The binder covers a patch of the ribosome-associated translation inhibitor RaiA, from Pseudomonadaceae, where a helix lies beside strands and their adjoining loops. It is a minibinder of 93 residues and meets this surface with its third and fourth helices.

Target sequence: MQILVNSNHSVDVTSSLEEHVKATVESELERFDDQLTRVEVHLNDENSGKSGPQDKRCQMEARVKGHEPISTSHKADSLNLAIDGCAEKLSHALAHALDKKLNHH

Starting binder: SNYKKLNVEDFVIILGKLGGKVDKEIAKKIREKHIEILLKMKDGKISFLEFDEKNEEFAEEVQKYMGIAADKLSELDQFFFNTAFDMLERLDQ

Computed backbone of the complex, before any changes:
Amino acid sequence: MQILVNSNHSVDVTSSLEEHVKATVESELERFDDQLTRVEVHLNDENSGKSGPQDKRCQMEARVKGHEPISTSHKADSLNLAIDGCAEKLSHALAHALDKKLNHH
Amino acid sequence: SNYKKLNVEDFVIILGKLGGKVDKEIAKKIREKHIEILLKMKDGKISFLEFDEKNEEFAEEVQKYMGIAADKLSELDQFFFNTAFDMLERLDQ
């Protein structure tokens, strides 16, 4: 699968952050790799860099072969926690959608 | 190993680990309200994205009600999200 990382102007996507996102998504979604074309990751700081509780958000959209896209979102105190939670949510959503599809076909 | 069989006792244990003071009657009520949101998604009355949003709102309500620390909200959101799919597996049986 292809992994694309985007952010708004309030989040600086370093090489280290991008590598963490890709590693996390690859690890969480490994079993779906043959069914995914790409995963788009969007990182936001909802307080524009100001300190505040739960102010980092990650949104992920999975492009699935033969299925409409599946999106999840997670807000946390840090980008790493937001990425981890969002990827785990996406794994559960993909399992539900794709296991259900297989049972019907 | 029994993560797929989430019951009221599991809710008590997990909510207690997050710092909530939970009795079995409160945990049962929380679980019933959570199932109501989940059934709307299962029945196609709300989209998956709408479920994710309502699940986040539900986690915020439970956090405040239970006195769970605000920095545990992400874990609580994640718990409710993950348990929804375990419950779906049971409801489809």

Structures and outcomes alike are computed rather than measured, so each change in binding reflects how a prediction scores that variant's interface. Every variant adds one mutation to the best design so far and is compared with that design.

Problem: What happens when F85H puts a histidine into the binder's fourth helix?

Solution: The variant is expected to be a weaker binder and is set aside. F85 rests against H92, A93 and H96 on the target helix, whereas the histidine variant cannot be placed with confidence. A smaller, more polar ring may cover this patch poorly.

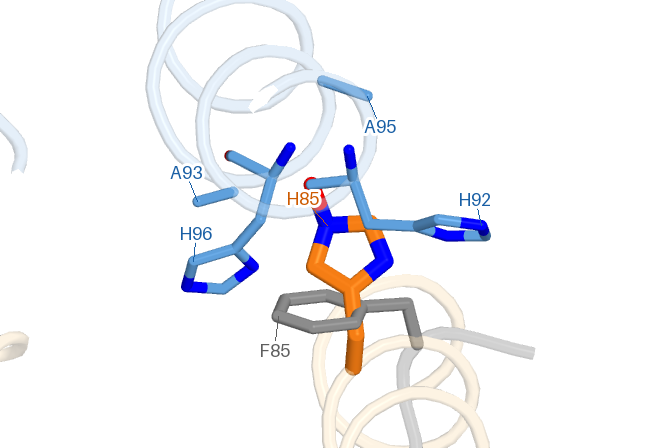
F85H beside target H92, A93, A95 and H96, with the old side chain in gray, the new one in orange and the target's residues in blue. These views use one predicted model apiece and draw its polar contacts as dashes; the text counts only contacts that most of the models share.

Problem: How does L73M, earlier in the same helix, fare?

Solution: The prediction is essentially unchanged, so leucine stays. Both side chains lean on Q54 in a target loop, and their similar size and nonpolar character probably make them interchangeable. Binder Q78 also picks up a contact with target H74, without evident benefit.

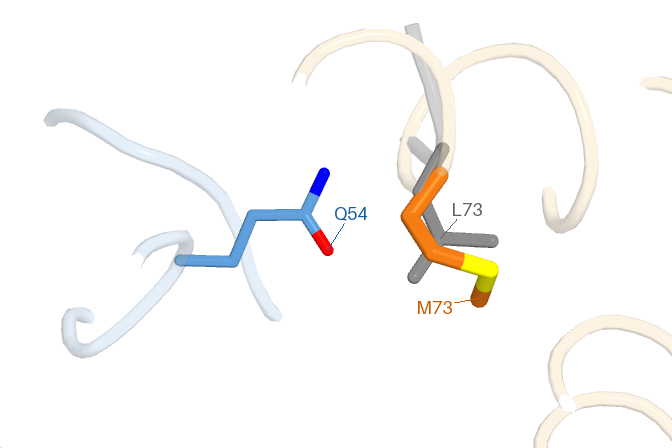
L73M beside target Q54.

Problem: Does shifting a side chain's branch point, with L88I in helix 4, matter?

Solution: The two designs are level by the score, and L88 remains. Leucine lies against target H96, while isoleucine only grazes it. Snug packing here seems dispensable.

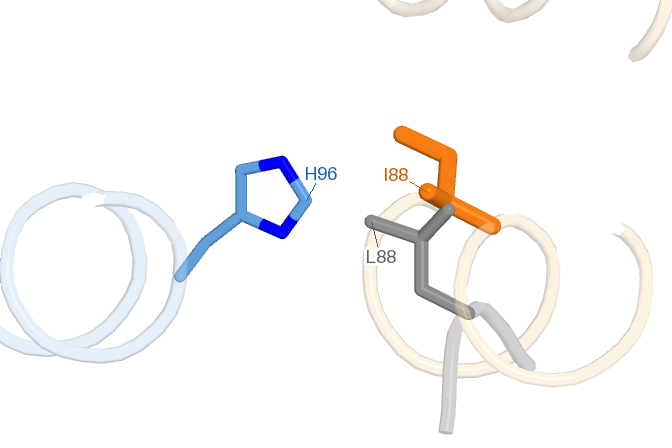
L88I beside target H96.

Problem: What does F48Q do in the binder's third helix?

Solution: It is expected to hurt and is dropped. F48 sits against target T72 on a strand and A93 on the helix. With glutamine the binder's placement becomes uncertain, so we can only infer that a polar amide suits this partly nonpolar spot badly.

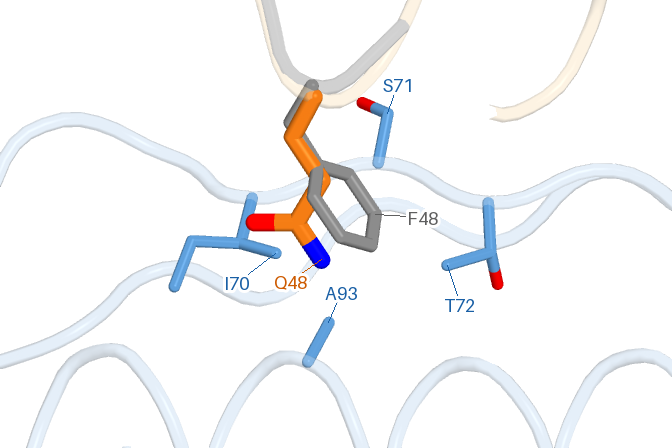
F48Q, with the variant laid onto the earlier design's pose, near target I70, S71, T72 and A93.

Problem: What follows from Q78L, an exchange of amide for hydrocarbon in helix 4?

Solution: The modelled interface improves greatly, and this becomes the best design so far. Glutamine touched target G85 and E88, while leucine fits against H74, G85 and K89. Glycine has no side chain, which likely leaves room for a nonpolar group between the histidine ring and the lysine's carbon stem. The gain comes even though binder S74 loses its hydrogen bond to the backbone of target K75.

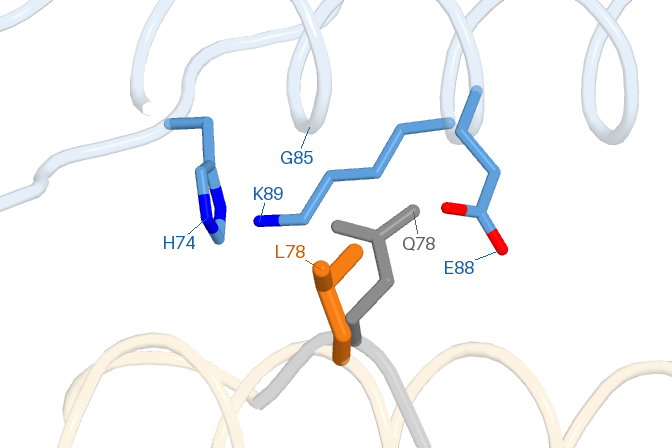
Q78L among target H74, G85, E88 and K89.

Problem: How does the design respond to D52F in helix 3?

Solution: It comes out far behind in the prediction, so aspartate stays. D52 hydrogen-bonds to the backbone of target S73 and forms a salt bridge with target K89. Phenylalanine can do neither and merely rests on target S71 and T72, while binder E56 loses its salt bridge to target K75. The new packing apparently cannot repay these polar losses.

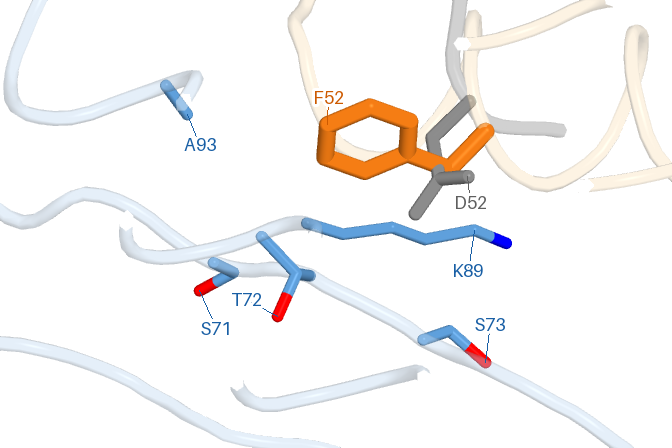
D52F near target S71, T72, S73, K89 and A93.

Problem: What is the effect of S74V in helix 4?

Solution: This variant is expected to be a much weaker binder and is discarded. In the best design so far, serine hydrogen-bonds to target H74 and touches A76. The valine variant has no reliable pose, but a missing hydroxyl and extra bulk against the strand are both plausible causes.

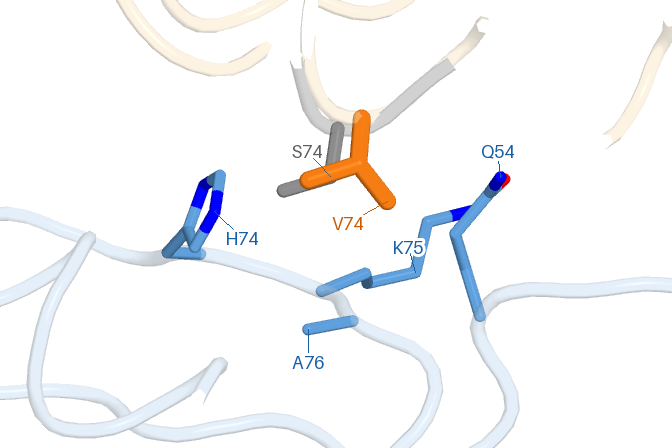
S74V near target Q54, H74, K75 and A76.

Problem: Where does N82I, also in helix 4, leave the design?

Solution: It comes out ahead in the prediction and is carried forward with Q78L. Asparagine hydrogen-bonded to target E88 and H92, and isoleucine packs against the same pair, although binder L78 loses touch with target H74. Exposed hydrogen bonds compete with water, so covering these side chains with a compact nonpolar group may be worth more.

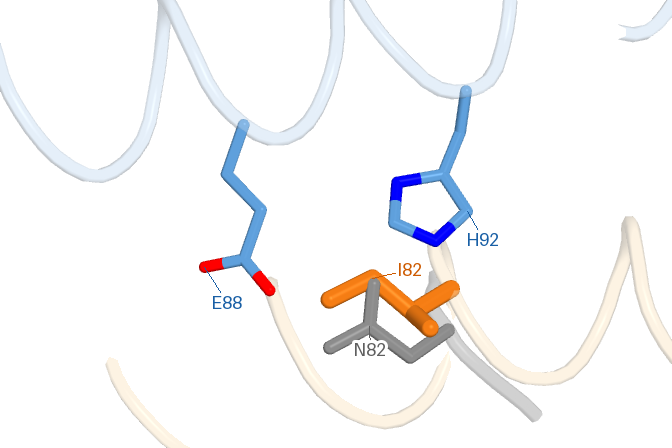
N82I beside target E88 and H92.

Problem: What comes of shortening an acidic side chain in helix 4 with E89D?

Solution: The modelled interface holds steady, and glutamate is retained. Binder E89 has no lasting contact with the target, and aspartate only brushes target H96. Keeping the charge at the rim probably changes little.

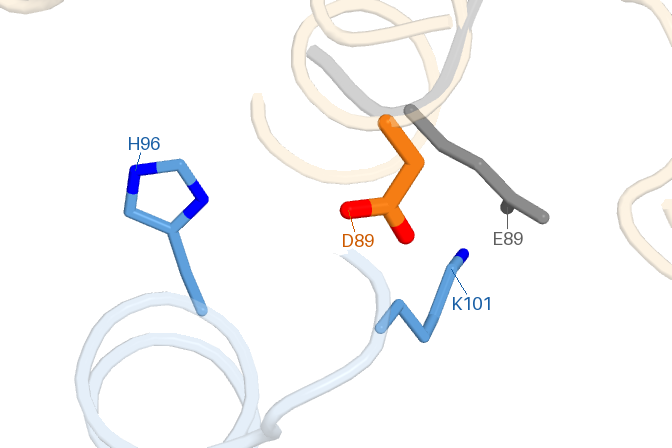
E89D near target H96 and K101.

Problem: How does L88Q, one position earlier, compare?

Solution: It is inferior by the score and is not kept. Glutamine preserves leucine's packing on target H96 and adds a hydrogen bond to it. Since isoleucine was tolerated with less contact, nonpolar character may matter more here than the closeness of the fit.

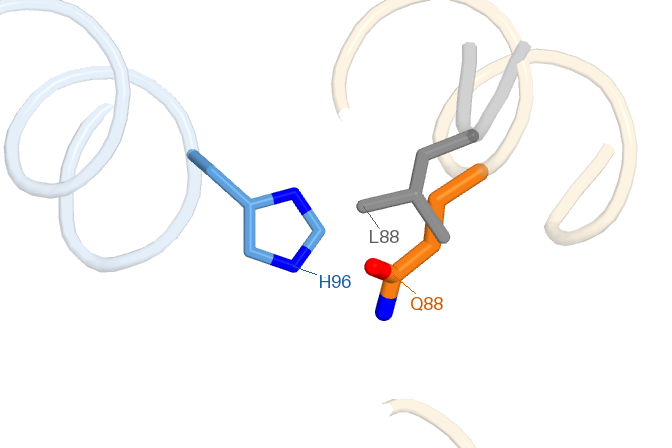
L88Q beside target H96.

Problem: What about D71L, which removes a charge from helix 4?

Solution: The mutation is expected to hurt, so D71 remains. Aspartate only skims the target's loop residues Q54 and D77, and leucine makes no consistent contact. Such faint contacts do not explain the result.

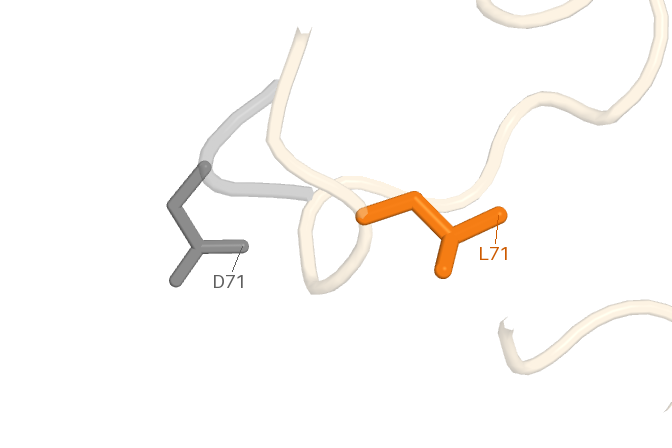
D71L, with the old binder laid onto the new pose and no target residue close enough to be drawn.

Problem: How does the interface take a large aromatic side chain, with I82W?

Solution: The modelled interface deteriorates, and isoleucine stays. Tryptophan still packs on target E88 and H92 and adds a hydrogen bond to E88. Binder A70 also reaches target P53, and binder L78 regains target H74. These added contacts do not account for the decline, though the bulky ring may alter how the helix sits.

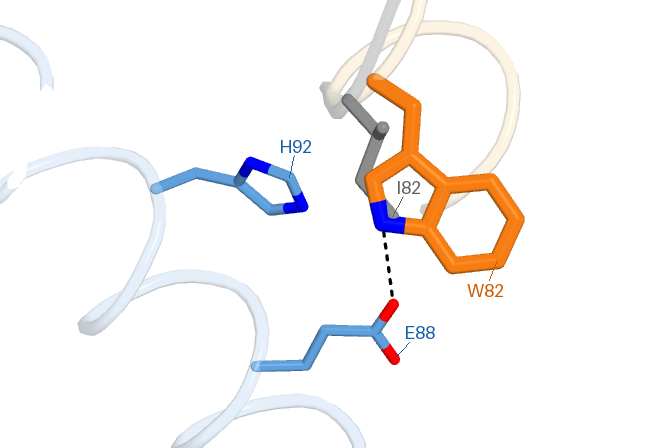
I82W beside target E88 and H92.

Problem: What happens when L73E adds a negative charge to helix 4?

Solution: The variant falls behind in the prediction and is dropped. Leucine's packing on target Q54 dwindles to a glancing touch, and binder D71 now lies close to the like-charged target D77. Lost packing and repulsion may both contribute, which fits methionine having been tolerated.

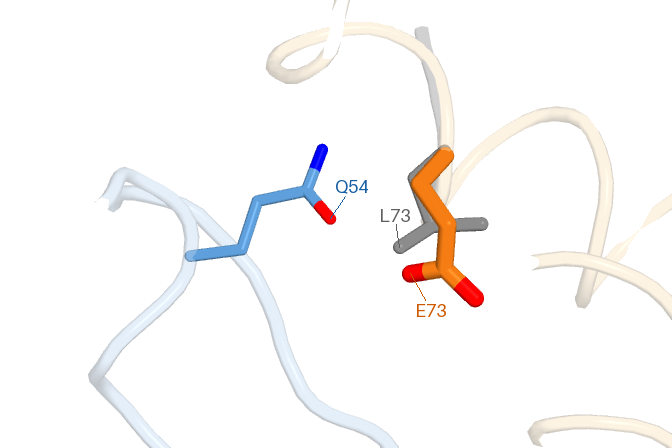
L73E beside target Q54.

Problem: How does the small side chain of F85T perform?

Solution: A weaker binder is expected, so F85 is retained. Of the three target residues under phenylalanine, threonine reaches H92 but neither A93 nor H96. Together with the histidine result, this suggests a need for a broad nonpolar face.

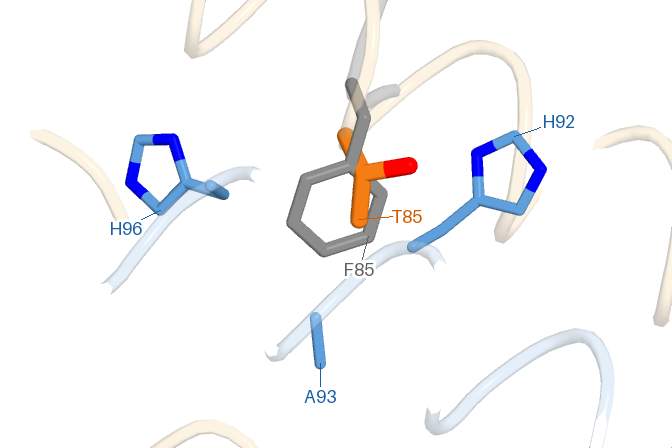
F85T near target H92, A93 and H96.

Problem: What does F48L, an exchange of ring for branched chain in helix 3, bring?

Solution: It is superior by the score and joins the best design so far. By now F48 packs on target I70, A93, H96 and A97, whereas leucine only lightly touches I70, S71, T72 and A93. Looser contact does not itself explain a gain. Given the glutamine result, the site may prefer a nonpolar side chain that is easier to accommodate than a ring.

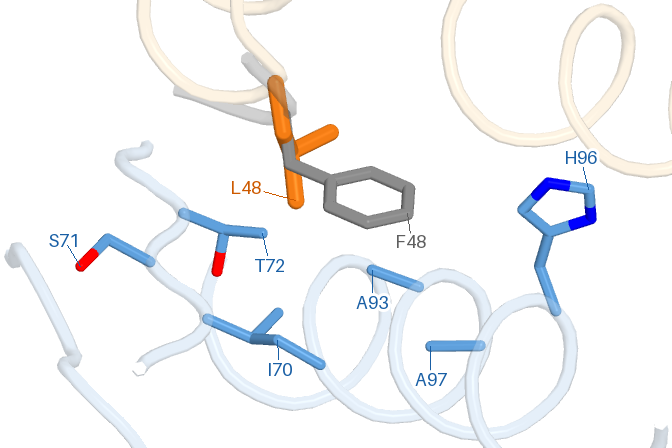
F48L among target I70, S71, T72, A93, H96 and A97.

Problem: Does K40Q, in the binder's second helix, make a difference?

Solution: The variant ties in the prediction, and lysine stays. Neither side chain keeps contact with the target, so losing this charge probably leaves the interface undisturbed.

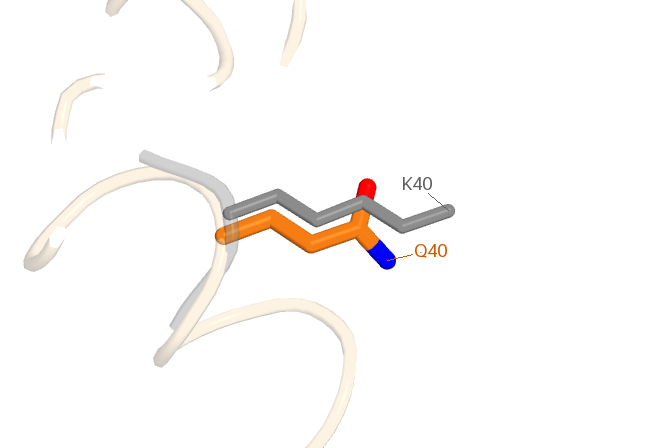
K40Q, with no target residue close enough to be drawn.

Problem: What is the result of N2K, in the loop at the binder's N-terminus?

Solution: It is expected neither to help nor to hurt and is not adopted. Neither asparagine nor lysine engages the target steadily, so the added charge appears to have nothing to act on.

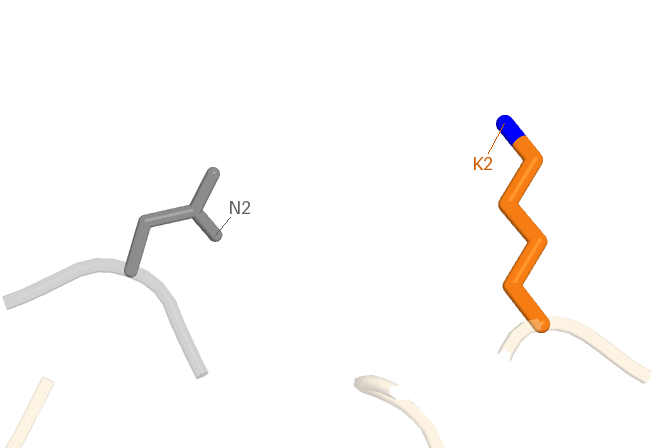
N2K, with the old binder laid onto the new pose and no target residue close enough to be drawn.

Problem: How does F81Q, in helix 4, turn out?

Solution: The modelled interface deteriorates sharply, so phenylalanine stays. Glutamine packs on target K89 as the ring did, but binder D52 loses its salt bridge to that lysine. New contacts from binder L49 to target S71 and T72 do not compensate. The ring may hold the lysine in position for its acidic partner.

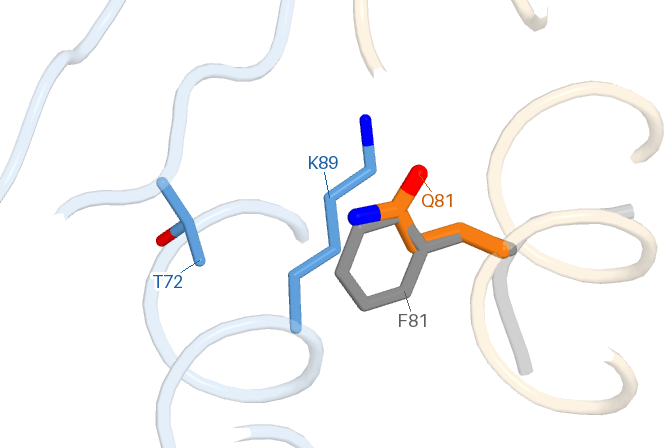
F81Q near target T72 and K89.

The best design overall carries F48L/Q78L/N82I. It is predicted to be a much stronger binder than the start, with a confidently modelled interface.

Final binder: SNYKKLNVEDFVIILGKLGGKVDKEIAKKIREKHIEILLKMKDGKISLLEFDEKNEEFAEEVQKYMGIAADKLSELDLFFFITAFDMLERLDQ

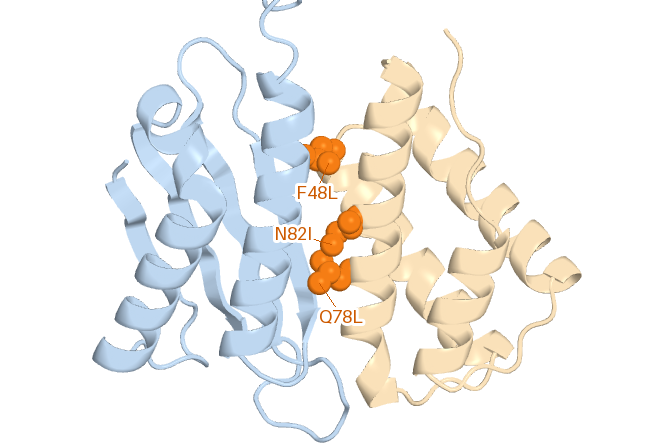
The final complex, with the target in pale blue, the binder in pale orange and the mutated side chains F48L/Q78L/N82I as orange spheres.

Along the target helix, the predictions favor a nonpolar stripe on the binder: L78 over G85, E88 and K89, a compact I82 against E88 and H92, the broad ring of F85 across H92, A93 and H96, and leucine or isoleucine at binder position 88. Target K89 appears central, with binder F81 packed against it and binder D52 and D77 supplying opposite charges.

Along the target's strands and loops, they favor mixed chemistry. Binder D52 bonds to the backbone of target S73, and the small binder S74 fits beside target A76. Binder E56 pairs with target R57 and K75, although neither it nor binder D77 was varied. Leucine suits binder position 48, and leucine or methionine suits position 73, against target Q54.

The predictions argue against polar replacements at binder positions 48, 73, 81, 85 and 88, against tryptophan at 82, and against nonpolar replacements for binder D52, D71 and S74. They favor the right size and chemistry at each position over simply adding contacts or hydrogen bonds.